The binder, a nanobody, covered a mostly helical surface of the serine/threonine-protein kinase RsbW from Nocardioides scoriae, where charged side chains lay beside a hydrophobic patch. All structures and binding effects described here were computed, and none was measured.

Target sequence: MTSTSVVTPEGPTVSNRPDVELRLPAESAYVAVLRMTTAGLAARLDFTLDDIEDLRMAVGEACALVLEHASARGDLRASFDLSDGSIRVSISADSEPGSEPDSDSFGWQVLTALTSDVRTHREGALLWVSFTVRSSITA

Starting binder: EVQLVESGGGLVQTGGSLRLSCTASGSIFRFYIMGWYRQVPGTQYELVAGIKRSRILLYEDSVKGRFTISRDNAKNTLYLQMNSLKPEDTGMYYCAGIDLETQDESWGQGTQVTVSS

Here is the predicted structure of the unmutated complex.
Amino acid sequence: MTSTSVVTPEGPTVSNRPDVELRLPAESAYVAVLRMTTAGLAARLDFTLDDIEDLRMAVGEACALVLEHASARGDLRASFDLSDGSIRVSISADSEPGSEPDSDSFGWQVLTALTSDVRTHREGALLWVSFTVRSSITA
Amino acid sequence: EVQLVESGGGLVQTGGSLRLSCTASGSIFRFYIMGWYRQVPGTQYELVAGIKRSRILLYEDSVKGRFTISRDNAKNTLYLQMNSLKPEDTGMYYCAGIDLETQDESWGQGTQVTVSS
């Protein structure tokens, strides 16, 4: 695992500093960048193609959840913690006051079905969604 | 683009069975996840069952043990076998798929299922 730029601690993540962090505009057009980066990171793990496709889908759904009520001037942020055979992903955006993620949505159901240990919470203006994907080979 | 068309709905008595089919105008392999949804008019869609490629992803609690989702990529068809039907299963049933690369949703037009007492 690369010792990467660790710039922002996560909420209740396993690590003080993530292995990789990205900051992008809070716009749906940049979700594809996150999905591509996530697939690239997964190539460093013993993930099957199916695992990588699950991870790509889960990242996209988590992004959609945090972006639904994202503030116009905020960022989309993603943090990645790589372990042997797994990846923990945390995605956040600044959300409008009083907004809530729709945990009954299709996207939420997909996210929870493809991944494990799905969590959401607010820290100030930030809405976080985090989850873990484990390799079907090493898990 | 790929169109999804449902069939197999109808009127059935309580305790009866129906098999819904959802046929695509093209390959359904592009859809990483497919599912069956139902709606009582004026309400949100409720996900009834979902399948990832050939692996069952989930069932809504009230249909577990009674409904079976399956997917035949060679026939470009998604199925929902519904057994032991109850009046509360009445609704419009839609199939949907999520494109693997774009995450765009594709939806069918729906097929009516009505369960009488």

Numbering runs sequentially along each chain, not by an antibody scheme. At the start, binder Y32, K52 and R53 faced the target's acidic D50, E53 and D54. Binder I33, Y37, L57 and I98 covered target F106, V110, A113 and L114, while CDR3 also reached target R35, M57 and E61.

The first design changed L to I at position 100 and Q to N at position 103, both in CDR3, and predicted affinity rose sharply. I100 kept leucine's contacts with target R35 and E53. The shorter N103 kept the hydrogen bonds to target R35, E61 and the M57 backbone, while its packing shifted toward E61. A shorter amide may have held this network with less freedom to move, but neither edit was tried alone. Both were carried forward.

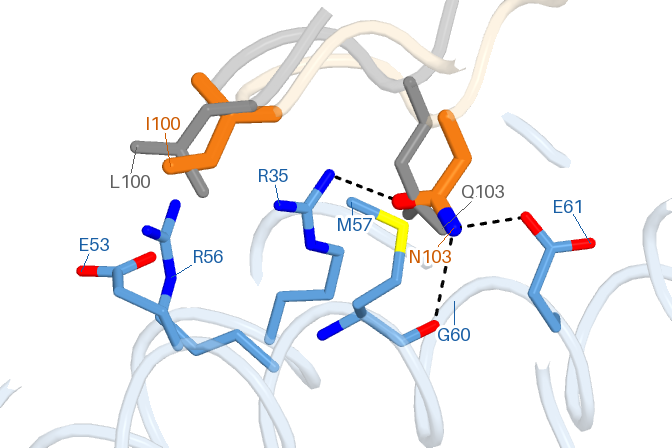
L to I at position 100 and Q to N at position 103, with old side chains gray, new ones orange, and target R35, E53, M57 and E61 blue. These views use one predicted model apiece and draw its polar contacts as dashes; a bond that most other predictions lack is treated as absent in the text.

Changing I to W at position 98 and I to Y at position 100 was predicted to be a setback. W98 still touched target M57 and F106 but lost V110. Y100 gained packing against target R56 and gave up the backbone hydrogen bond to R35. The larger rings may have unseated the loop.

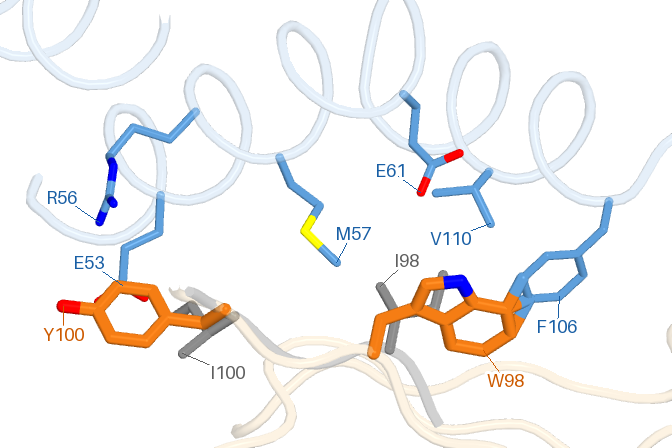
I to W at position 98 and I to Y at position 100, near target R56, M57, F106 and V110.

With N to F at position 103, the modelled interface bound far worse. The ring lay against target R35, M57 and G60 but could make none of asparagine's hydrogen bonds. Binder I100 and E101 also lost their backbone bonds to R35, suggesting that N103 had steadied its neighbours.

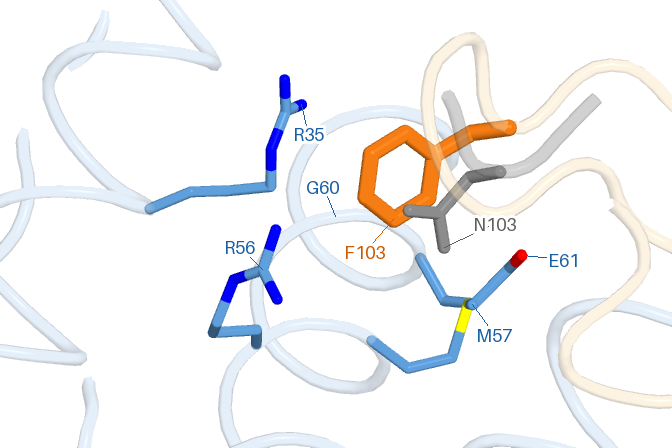
N to F at position 103, among target R35, M57, G60 and E61.

The binder was next modified by L to W at position 57, in CDR2, and its predicted affinity fell steeply. Tryptophan kept contact with target A113 and L114 and added a hydrogen bond to the A113 backbone. However, binder Y32 and K52 lost bonds to target D50, and binder I33 left target V110, perhaps because the bulky ring shifted the binder.

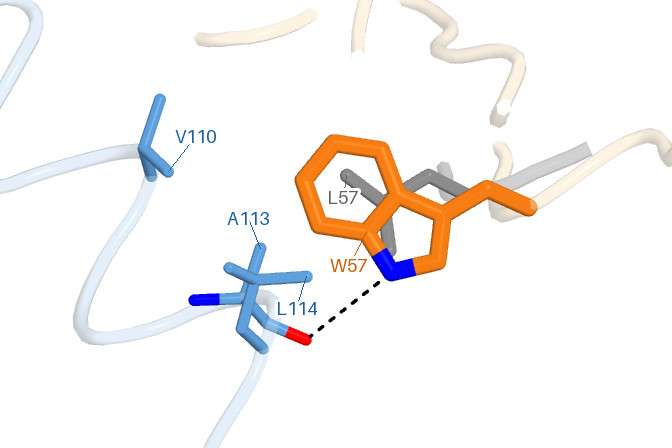
L to W at position 57, beside target V110, A113 and L114.

Pairing G to Y at position 97 with D to M at position 99 was likely a large setback. These CDR3 positions only grazed target F106 and M57, respectively, before and after. Binder A96 lost its contact with F106, but otherwise the contacts did little to explain the result.

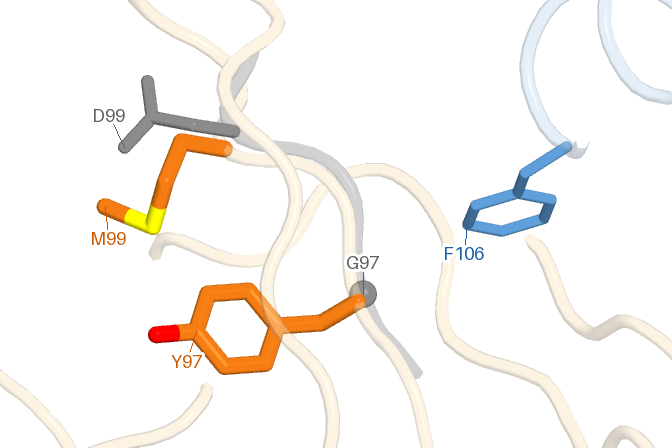
G to Y at position 97 and D to M at position 99, with target F106.

For the design with L to V at position 57 and E to V at position 105, computed binding was much weaker. V105, in CDR3, rested on target F106 as glutamate had, whereas V57 no longer held target A113 and L114. Valine may have been too short there, though the two edits were not separated.

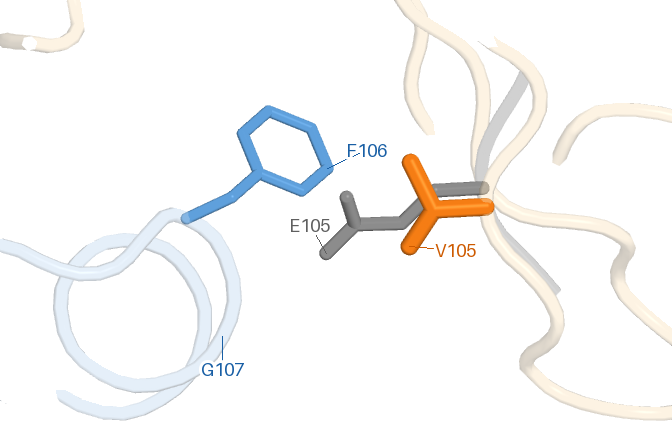
E to V at position 105, next to target F106 and G107.

After Y to A at position 32 and T to F at position 102, expected affinity dropped markedly. In CDR1, Y32 had hydrogen-bonded to target D50 and D54 and lain across E53, D54 and M57. Alanine kept only M57. Binder position 102 hardly met target R35 in either form, so losing the tyrosine was a plausible but unproven cause.

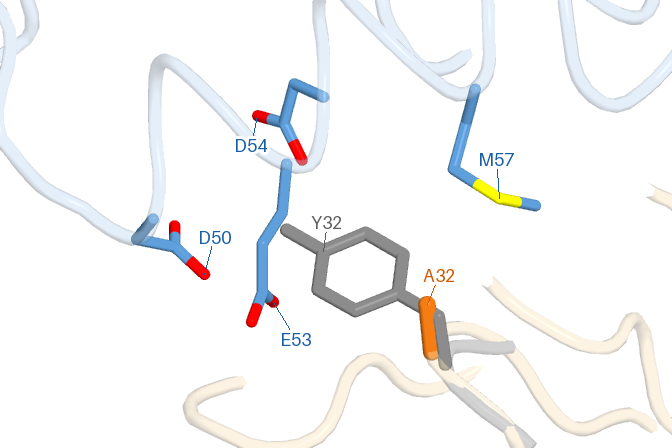
Y to A at position 32, facing target D50, E53, D54 and M57.

E to H at position 105 was predicted to be an improvement. Histidine stayed against target F106 and added packing and a hydrogen bond with target E61. It probably helped to replace a negative charge near that glutamate with a hydrogen-bond donor. The edit joined I100 and N103 in the best design so far.

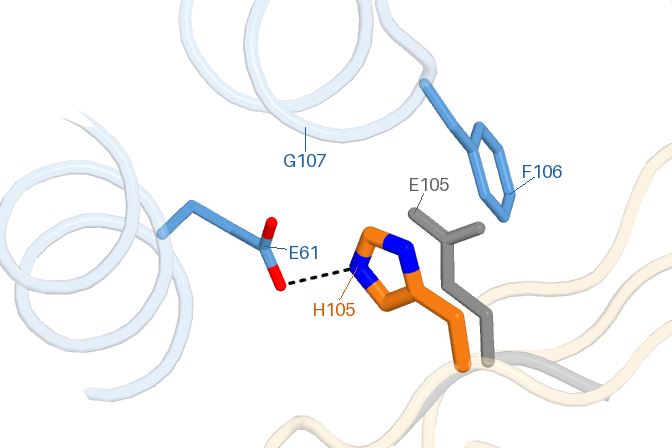
E to H at position 105, near target E61 and F106.

With N to S at position 103, the interface was computed to bind worse. Serine retained the hydrogen bond to target R35 but lost E61, G60 and the M57 backbone. Its small hydroxyl apparently could not span the partners that the amide had bridged.

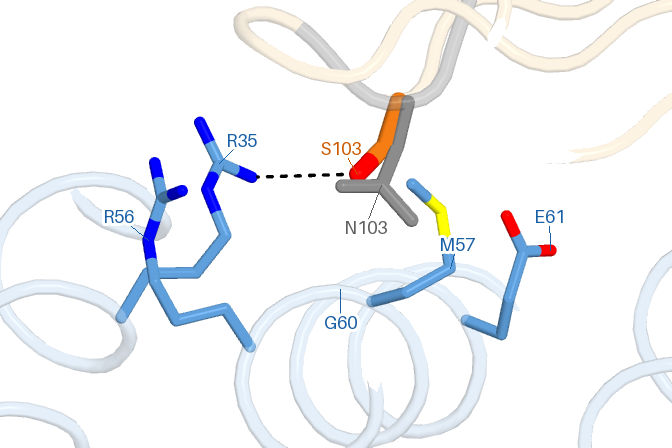
N to S at position 103, with target R35, M57, G60 and E61.

Another design changed H to L at position 105, and predicted affinity fell sharply. Leucine preserved the contact with target F106 but lost both interactions with target E61, suggesting that hydrophobic packing alone was a poor substitute.

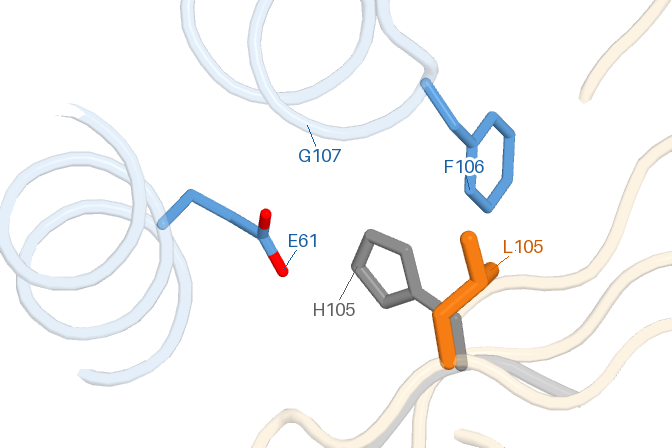
H to L at position 105, beside target E61 and F106.

I to V at position 33, together with L to A at position 57, was likely a major step back. In CDR1, V33 kept target V110 and exchanged L114 for F106, while A57 lost steady contact altogether. Both edits thus withdrew from target L114, which may have left that end of the hydrophobic patch poorly covered.

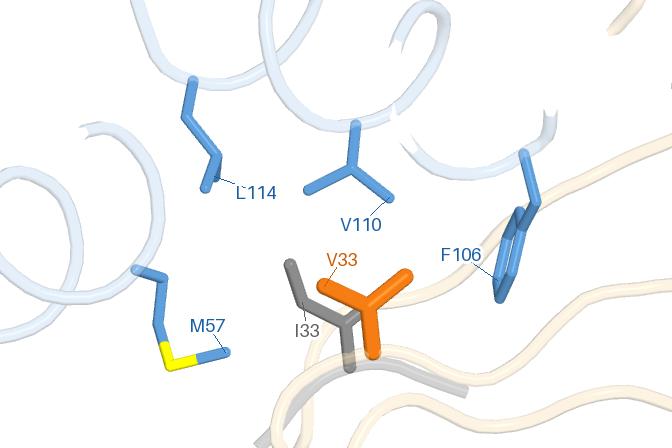
I to V at position 33, near target F106, V110 and L114.

The design carrying G to L at position 97 and T to L at position 102 bound less well in the model. Both positions remained on the fringe, by target F106 and R35. Binder Y32, however, lost its hydrogen bond to target D54 and its packing with E53 and M57, so the effect may have been indirect.

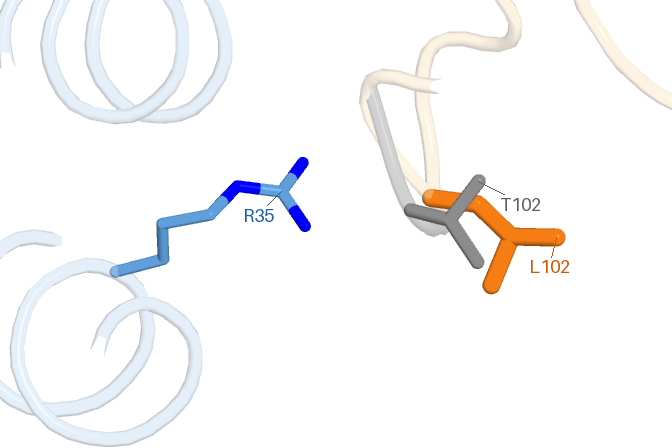
T to L at position 102, with target R35.

When the binder took F to V at position 29 and E to A at position 101, its predicted affinity rose. Position 29, in CDR1, had no lasting target contact either way, and A101 kept the backbone hydrogen bond to target R35. Elsewhere, framework residues Y37 and Q44 gained contacts with the target loop at D104 and S105. The edited residues' own contacts did not explain the gain. Both edits entered the best design so far.

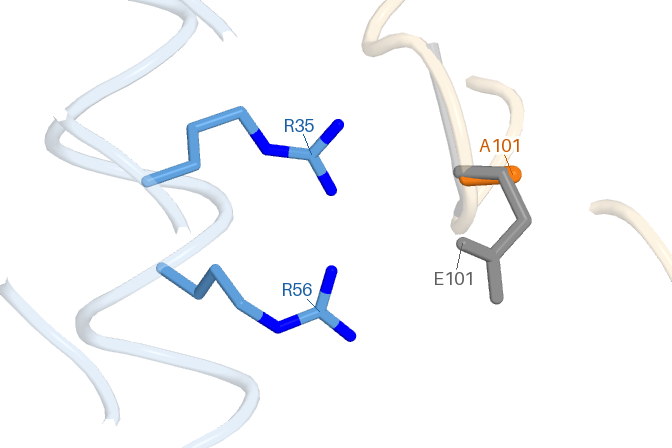
E to A at position 101, near target R35 and R56.

N to D at position 103 was computed to be a severe setback. Aspartate formed salt bridges with target R35 and R56 but lost the hydrogen bonds to E61 and the M57 backbone, and the new framework contacts disappeared. A carboxylate lacks the amide's donor and was probably repelled by target E61.

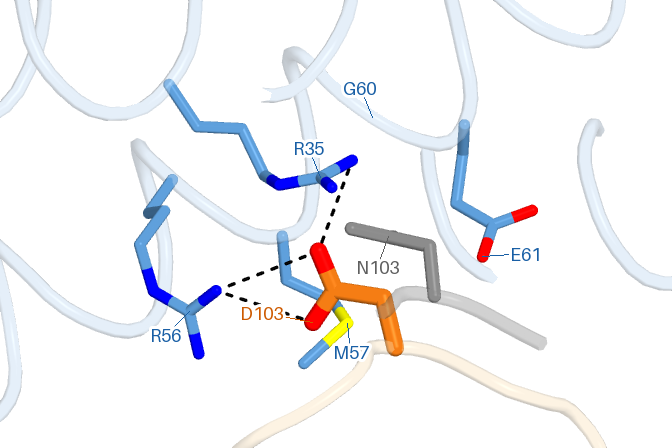
N to D at position 103, among target R35, R56, M57 and E61.

With R to G at position 55 and L to I at position 58, both in CDR2, modelled binding was weaker. Glycine removed a salt bridge to target D50, and I58 only brushed target A113, where leucine had packed. Binder K52 picked up a salt bridge to D50, which apparently did not compensate.

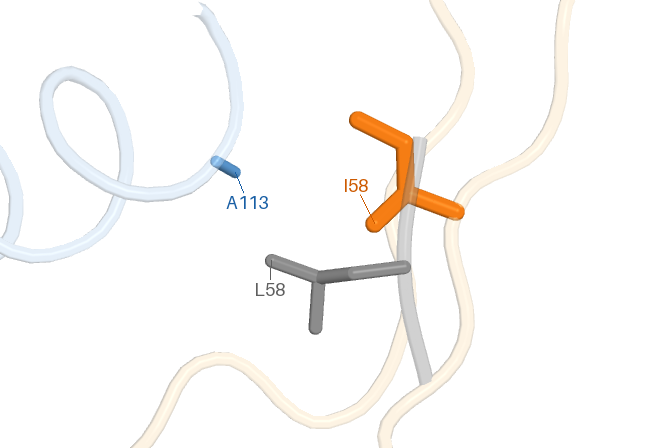
L to I at position 58, beside target A113.

The best design overall carried F to V at position 29, L to I at position 100, E to A at position 101, Q to N at position 103 and E to H at position 105. It was predicted to bind far better than the start, and its interface was modelled with confidence.

Final binder: EVQLVESGGGLVQTGGSLRLSCTASGSIVRFYIMGWYRQVPGTQYELVAGIKRSRILLYEDSVKGRFTISRDNAKNTLYLQMNSLKPEDTGMYYCAGIDIATNDHSWGQGTQVTVSS

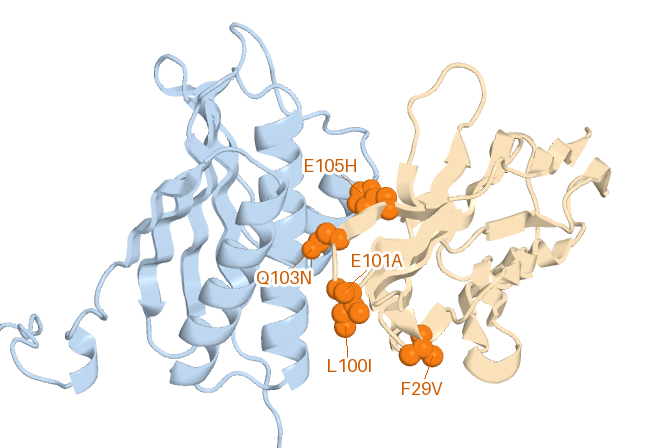
The whole final complex, with the target pale blue, the binder pale orange and side chains that differ from the start as orange spheres.

Against this target, the predictions favored a compact amide at binder position 103, bridging target R35, E61 and the M57 backbone, and a histidine at 105, meeting both E61 and F106. They favored keeping the backbone of binder positions 100 and 101 bonded to target R35, for which alanine sufficed at 101. Largely on the evidence of paired edits, they also preferred tyrosine at 32 and basic CDR2 residues against the acidic patch, with medium-sized aliphatic side chains at 33, 57, 58 and 98 over the hydrophobic one. They disfavored an acidic, aromatic or very small residue at 103, an aliphatic one at 105, a larger or smaller replacement for leucine at 57, and combinations that added bulk at 97, 98, 100 or 102.